# Nanobody replacements against a DUF1493 family protein

The target is a DUF1493 family protein from Alteromonadales: MESTERLNLFLIECGLDKYVKNDSDLDIKLFHDLDFYGDVAESCIELLRDKYGVDTSYFIFEDYFPDEFPGNTQFQKVLVSLIPFLRKKHVDKSRYKPFTFNKIKCAIASGRLT

The starting nanobody, numbered sequentially rather than by an antibody scheme: QVQLQESGGGLVQAGSSLRLACAATGSISKFNSMGWYRQAPGKQRGMVAIISDDGYAYYADSVKGRFTISRDNAKNTVYLQMNSLKPEDTATYYCHATGWIRVNGRMRLQPYWGQGTQVTVSS

Co-folded model of the target and the binder:
């Protein structure tokens, strides 16, 4: 099975296929462009490892994706929701490396996510 | 708990048609994908067809043009219309689905499998 075909199958399973209709869409960034991060991103990386046989042992998730939501206590969540300015400051996207669909395609082709 | 229940398998002659159905019940209201895998004796389980929640379908080369996958999202049901059946299509057919669930407050992508239904195509 070609790496493009394996990419399409992976995307369908993660519910991401709607974002990738042609080759130019491979440059779309999961977090920066789609707000895809946290638990859902972690689970998709695990799928890549467990079903697609991709070595993720050198991949540093936190370089690319933030945690699901800063301030996991109920009090912190309420505080952040009441101050929209504070919410914007908690998610500085420029701190994270871009993670594109092309990176996934290359990882499937090479067998390693870096 | 999610359960996948297949139906529609059986013994048919080559050139015949069969329609498989798989209904999903349980705590998930929507699946990212639903589809069909098959496994013949002595072979690895392989993908037959998969369909996304918005209807994009992907097929194994061996069944293109003969098999058609469809889904009814309101019923959480996926169908496989199998035309021009060949003896090589003889296998156990497994329903497969993936969807997002929440486990201990965290979102997880969960695969689900049916028990399988036998399709036997005699020459």
């Amino acid at each position: 099975m070609e790496s493009t075909e394996r990419l399409n199958l992976f995307l369908i399973e993660c519910g991401l296929d709607k974002y990738v209709k042609n080759d130019s869409d491979l440059d779309i960034k999961l977090f920066h462009d789609l707000d895809f991060y946290g638990d859902v991103a972690e689970s998709c990386i695990e799928l890549l490892r467990d079903k697609y046989g991709v070595d993720t042992s050198y991949f540093i998730f936190e370089d690319y994706f933030p945690d699901e939501f800063p301030g996991n206590t109920q009090f912190q969540k309420v505080l952040v929701s009441l101050i929209p300015f504070l919410r914007k400051k908690h998610v500085d996207k420029s701190r994270y490396k871009p993670f594109t669909f092309n990176k996934i395609k290359c990882a499937i082709a090479s067998g390693r996510l870096t | 708990q999610v359960q996948l229940q297949e139906s529609g398998g059986g013994l048919v002659q080559a050139g015949s048609s069969l329609r498989l159905a798989c209904a999903a019940t349980g705590s998930i209201s929507k699946f990212n994908s639903m589809g069909w895998y098959r496994q013949a004796p002595g072979k690895q389980r392989g993908m037959v067809a998969i369909i996304s929640d918005d209807g994009y379908a992907y097929y194994a080369d061996s069944v293109k043009g003969r098999f058609t996958i469809s889904r009814d999202n309101a019923k959480n049901t996926v169908y496989l219309q199998m035309n021009s059946l060949k003896p090589e299509d003889t296998a156990t057919y497994y329903c497969h689905a993936t969807g997002w669930i929440r486990v201990n407050g965290r979102m997880r992508l969960q695969p689900y499998w049916g028990q399988g239904t036998q399709v036997t195509v005699s020459s």

All structures and binding effects described here are computed predictions, not experimental measurements.

1. Asn32Asp. Per the model, binding after this replacement falls far below that of the starting design. In CDR1, Asn32 hydrogen bonds to the backbone of target Glu13 and rests against Glu13, Cys14 and Gly15. The mutant has no reliable bound structure. Aspartate keeps the shape but loses the amide donor and puts a negative charge near a glutamate, either of which could explain the drop.

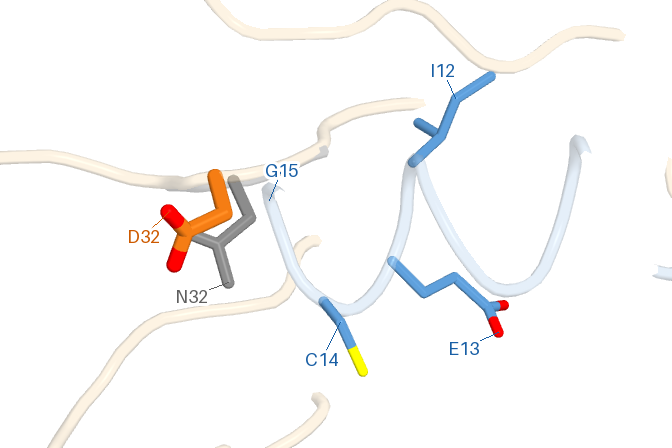
Asn32Asp, with the old side chain in gray, the new one in orange, and target Ile12, Glu13, Cys14 and Gly15 in blue. These views use one predicted model apiece and draw its polar contacts as dashes; the text counts only contacts that most of the models share.

2. Ser52Phe/Tyr56His. The predicted effect of this CDR2 pair is to reduce binding greatly from the start. Ser52 sits against target Ile12 and hydrogen bonds to Asp17, while binder Tyr56 only grazes both. The model cannot place the mutant with confidence. Phenylalanine lacks the hydroxyl and may be too large for the site, although the two replacements are not separated.

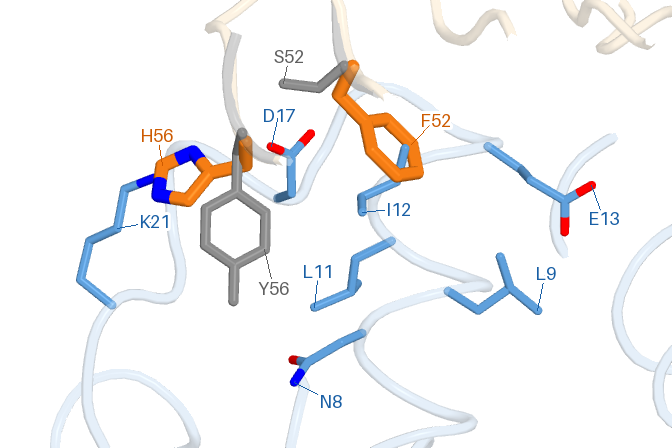
Ser52Phe/Tyr56His laid onto the earlier design's pose, with target residues including Ile12 and Asp17.

3. Asn32Ile/Arg108His. According to the prediction, this mutant binds far worse than the start. Ile32 loses the hydrogen bond to the target Glu13 backbone and hardly engages that stretch. In CDR3, His108 trades arginine's salt bridge with target Glu46 for a hydrogen bond to Ser43. Binder Met107 also leaves target Val40, and a new hydrogen bond from framework Tyr37 to target Glu13 apparently cannot offset these losses.

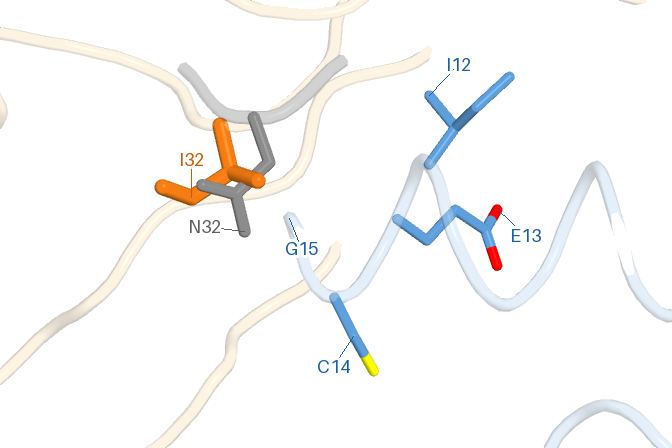
Asn32Ile beside target Ile12, Glu13, Cys14 and Gly15.

4. Arg106Asn/Met107Ser. Modelled binding after these CDR3 replacements moves downward from the start. Asn106 still touches target Asp39 but lacks arginine's salt bridges to Asp39 and Glu42. Ser107 gives up methionine's packing against target Val40 and its backbone hydrogen bond to Asp39. Lost charge pairing, lost hydrophobic cover or both could be responsible.

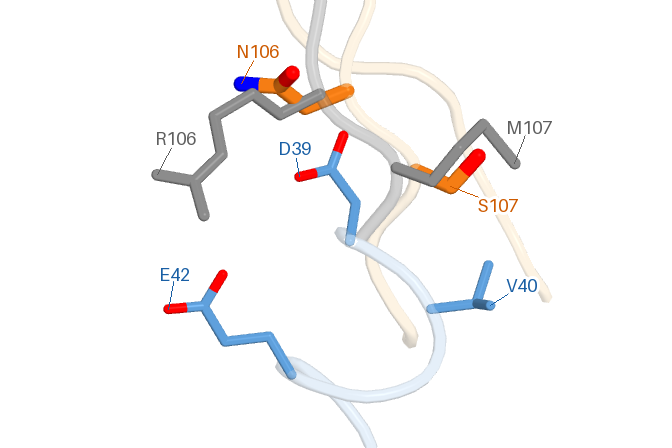
Arg106Asn/Met107Ser with target Asp39, Val40 and Glu42.

5. Ser33Arg. What this replacement does to predicted binding, relative to the start, is reduce it sharply. Ser33 in CDR1 lies against target Ile12, and no dependable pose emerges with arginine. Although the target has acidic residues nearby, there is probably too little room for so long a side chain.

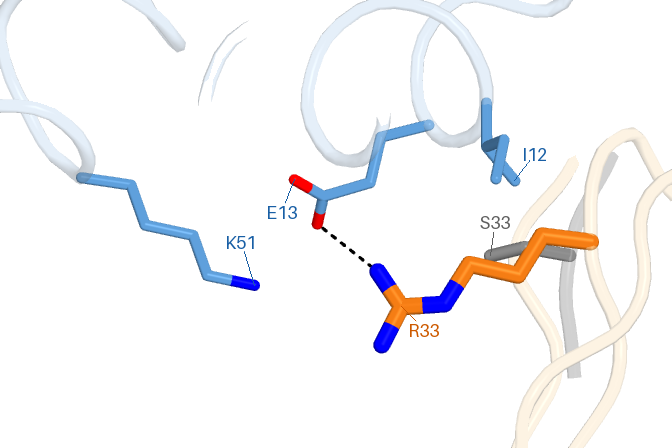
Ser33Arg with target Ile12, Glu13 and Lys51.

6. Ser33Val. The mutant is predicted to bind much worse than the start. Valine keeps the contact with target Ile12 and adds Glu13, but binder Asn32 loses its packing against target Cys14 and Gly15, and binder Ser52 loses its hydrogen bond to target Asp17. Even modest extra bulk here seems to disturb the surrounding contacts.

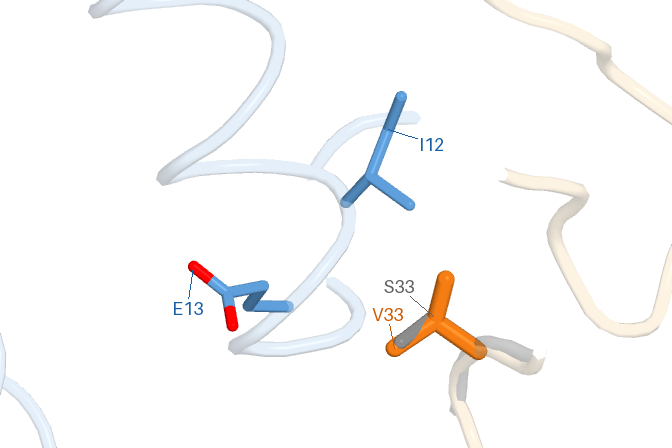
Ser33Val next to target Ile12 and Glu13.

7. Thr98Tyr. Per the model, binding after this replacement moves upward from the start. Thr98 in CDR3 touches target Glu13 and hydrogen bonds to its backbone. Tyrosine gives up that bond but still packs against Glu13 and also reaches target Leu47, suggesting that the added hydrophobic contact is worth more. This mutant becomes the working design.

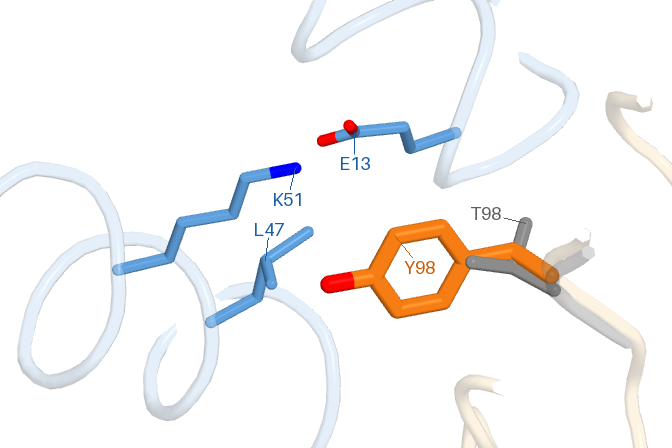
Thr98Tyr with target Glu13, Leu47 and Lys51.

8. Tyr98Glu. The computed effect is a large loss of binding relative to the working design. Glutamate stays against target Glu13 but no longer reaches Leu47. Two negative charges now sit close together, so repulsion probably adds to the cost of removing the ring.

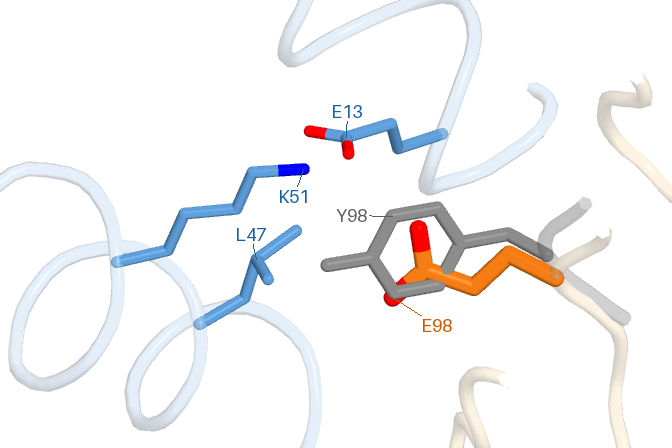
Tyr98Glu with target Glu13, Leu47 and Lys51.

9. Tyr98Gln/Met107Tyr. According to the prediction, this mutant binds far worse than the working design. Gln98 retains target Glu13 but loses Leu47, while Tyr107 keeps target Val40 and adds a backbone hydrogen bond to Asp39. Among other shifts, binder Ser33 comes off target Ile12. Losing the ring at 98 plausibly contributes, but its share cannot be separated from that of position 107.

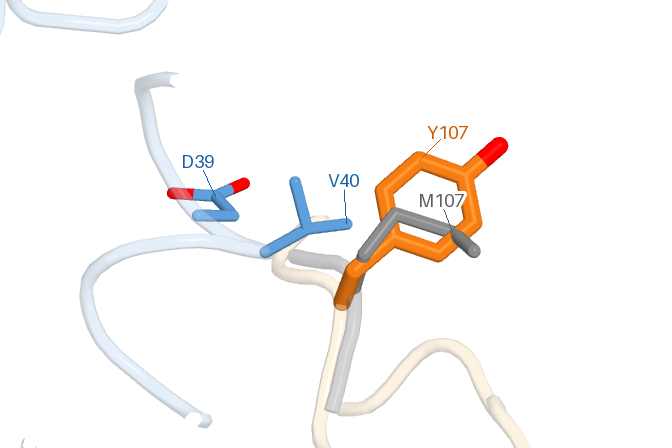
Met107Tyr beside target Asp39 and Val40.

10. Asn32Gln/Ser52Leu. In the model, binding after this pair drops far below the working design, and the mutant's placement is uncertain. The original residues hydrogen bond to the target, Asn32 to the Glu13 backbone and Ser52 to Asp17. Glutamine's extra carbon may misplace the amide, while leucine has no hydroxyl and may crowd target Ile12.

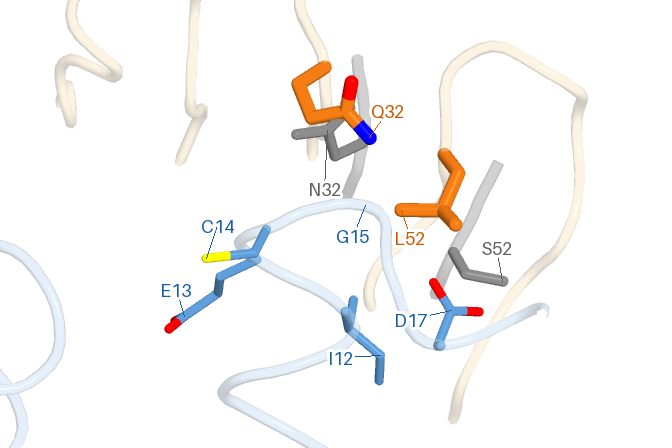
Asn32Gln/Ser52Leu with target Ile12 through Gly15 and Asp17.

11. Asp54Met/Gly105Ser. What this pair does to predicted binding is essentially nothing, and the working design is kept. Met54 in CDR2 removes a negative charge near target Asp17 but scarcely contacts it. In CDR3, position 105 only brushes target Asp39 with either residue. Relieving repulsion might be expected to help, but any benefit seems small or offset by other shifts, such as binder Tyr58 losing its hydrogen bond to target Glu5.

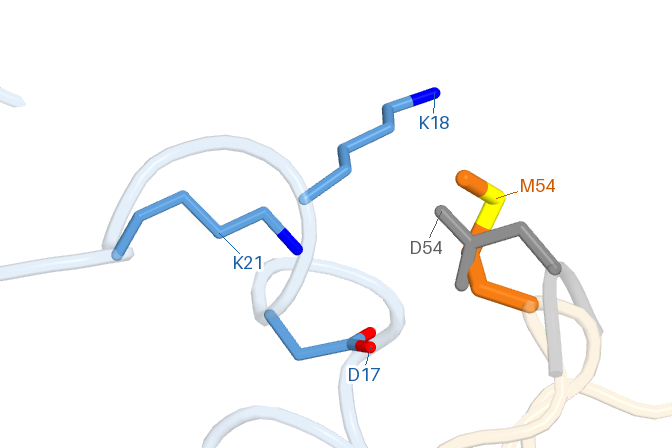
Asp54Met with target Asp17, Lys18 and Lys21.

12. Tyr56Asn. The mutant is predicted to bind about as well as the working design and is not carried forward. In that design, Tyr56 rests against target Ile12. Asparagine instead hydrogen bonds to target Asp17, while binder Ile50 picks up contact with Ile12. The exchange looks roughly even.

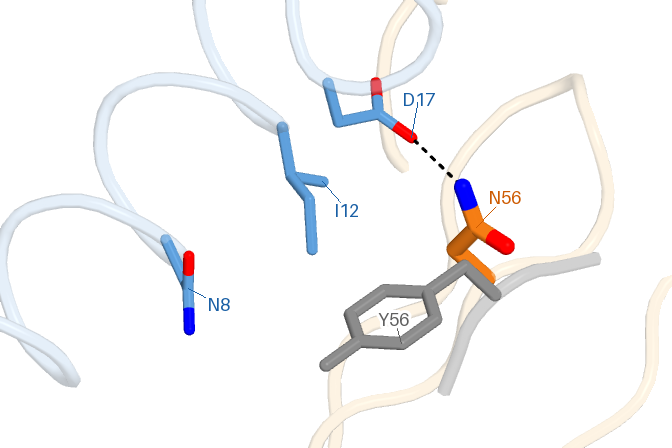
Tyr56Asn with target Asn8, Ile12 and Asp17.

13. Tyr98Ser. Per the model, binding after this replacement moves downward from the working design. Serine loses target Leu47 and only just reaches Glu13. The penalty is smaller than with glutamate, consistent with packing being lost but no repulsion being added.

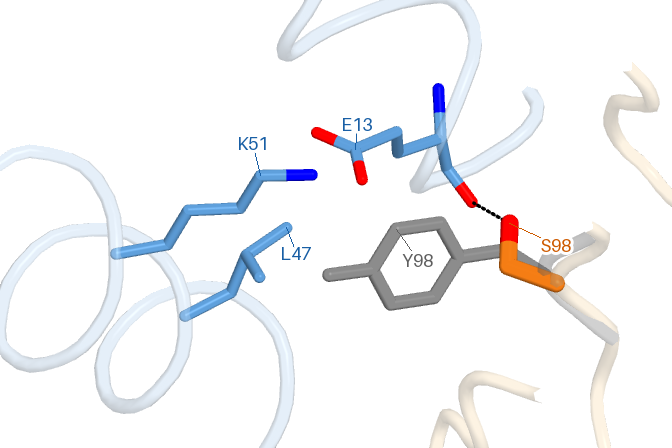
Tyr98Ser with target Glu13, Leu47 and Lys51.

14. Leu109Met. The predicted effect is to weaken binding greatly relative to the working design. Leu109 in CDR3 lies against target Cys14, and its backbone hydrogen bonds to Ser43. Methionine keeps both and adds target Leu47, although binder Met107 loses target Val40. These contacts do not readily explain so large a drop; leucine's branched shape may help seat the loop.

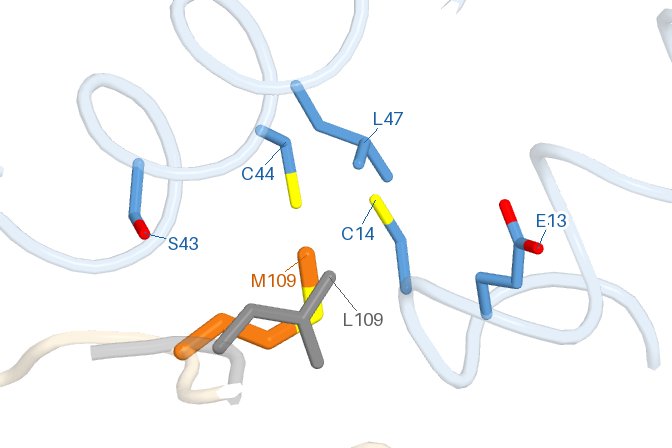
Leu109Met among target Glu13, Cys14, Ser43, Cys44 and Leu47.

15. Tyr98Lys/Leu109Pro. According to the prediction, this mutant binds far worse than the working design. It has no trustworthy pose, so only the old contacts offer clues. Lysine removes the ring that meets target Glu13 and Leu47. Proline restricts the backbone and lacks an amide hydrogen, which could break the bond from position 109 to target Ser43. Either might be enough.

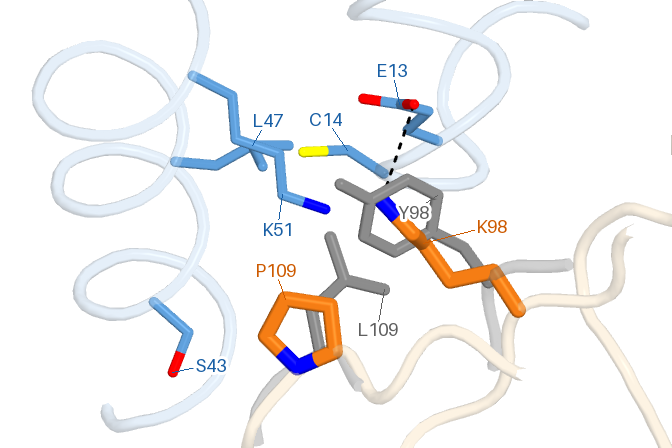
Tyr98Lys/Leu109Pro with target Glu13, Cys14, Ser43, Leu47 and Lys51.

16. Tyr56His/Tyr98Asp. Computed binding after this pair falls steeply from the working design, and the nanobody shifts on the target. His56 loses the packing against target Ile12, while Asp98 loses target Leu47 and brings its negative charge close to Glu13. The result resembles Tyr98Glu and may reflect the same repulsion, though histidine could also contribute.

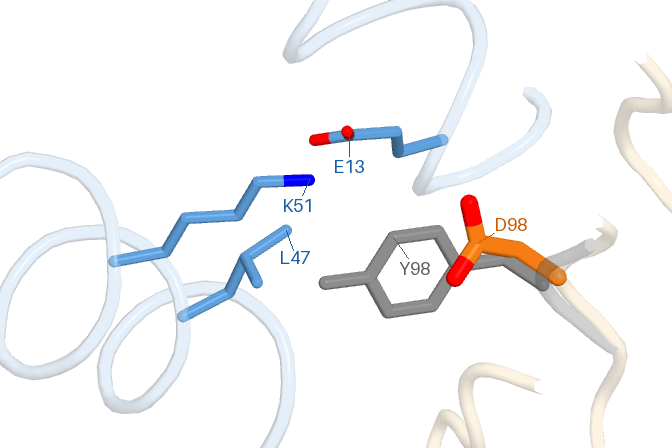
Tyr98Asp with target Glu13, Leu47 and Lys51.

17. Leu109His. What this replacement does to modelled binding is cut it far below the working design. Histidine keeps the backbone bond to target Ser43 and adds a hydrogen bond to the Glu13 backbone, but no longer packs against Cys14. As with Leu109Met, binder Met107 comes off target Val40, again suggesting that the loop depends on leucine's particular fit.

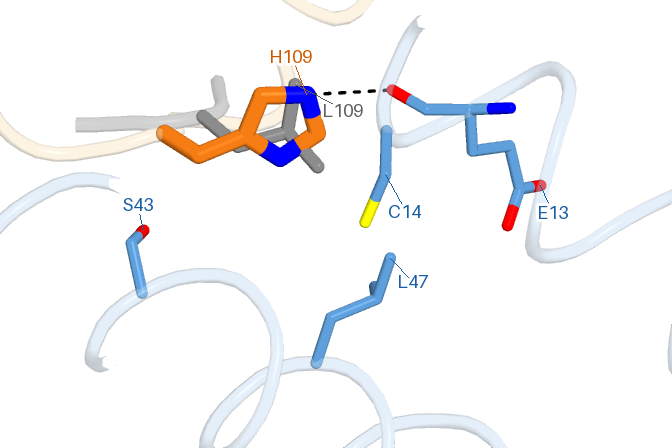
Leu109His with target Glu13, Cys14, Ser43 and Leu47.

18. Tyr58Ile/Trp100Phe. The mutant is predicted to bind better than the working design and takes its place. In CDR2, Ile58 gives up tyrosine's hydrogen bond and packing with target Glu5, keeps Leu9 and gains Ile12. In CDR3, Phe100 keeps target Val40 but loses tryptophan's contacts with Ser43 and Cys44. Binder Asn32 also regains packing against target Glu13. Smaller hydrophobic side chains may let the surfaces settle together, but neither replacement can be credited alone.

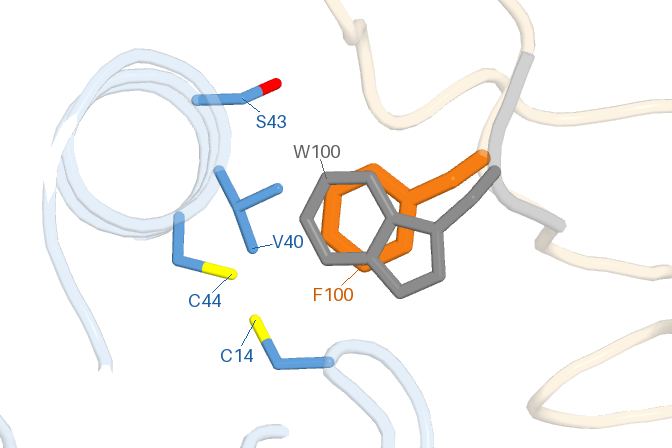
Trp100Phe with target Cys14, Val40, Ser43 and Cys44.

The best design overall carries Tyr58Ile/Thr98Tyr/Trp100Phe. It is predicted to bind far better than the start, and its interface is modelled with confidence.

Final sequence: QVQLQESGGGLVQAGSSLRLACAATGSISKFNSMGWYRQAPGKQRGMVAIISDDGYAIYADSVKGRFTISRDNAKNTVYLQMNSLKPEDTATYYCHAYGFIRVNGRMRLQPYWGQGTQVTVSS

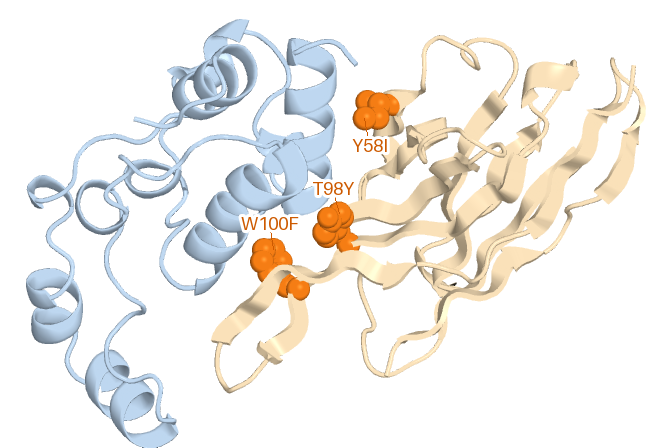
The whole final complex, with the target in pale blue, the binder in pale orange and the side chains that differ from the start as orange spheres.

The predictions favor a binder that covers two hydrophobic areas of this target. Binder Ile50, Tyr56 and Ile58 meet target Leu9 and Ile12, while binder Tyr98, Phe100, Met107 and Leu109 cover target Cys14, Val40 and Leu47. The clearest preferences are for tyrosine at 98, whose ring reaches from target Glu13 to Leu47, and for leucine at 109, where even methionine fares badly. Isoleucine at 58 and phenylalanine at 100 are supported only as a pair.

Along target Ile12 to Asp17, the predictions favor keeping small polar residues on the binder: Asn32 for its hydrogen bond to the target backbone, Ser33 for its apparent close fit, and probably Ser52 for its bond to Asp17. Binder Arg106 and Arg108 complement the acidic target residues Asp39, Glu42 and Glu46, though the evidence for them, as for Ser52, comes from double mutants.

Binder positions 54, 56 and 105 appear to tolerate some change, with no predicted gain. The changes to avoid are negative charge at 32 or 98, added bulk at 33 and probably 52, and replacing Leu109 merely to gain a local contact.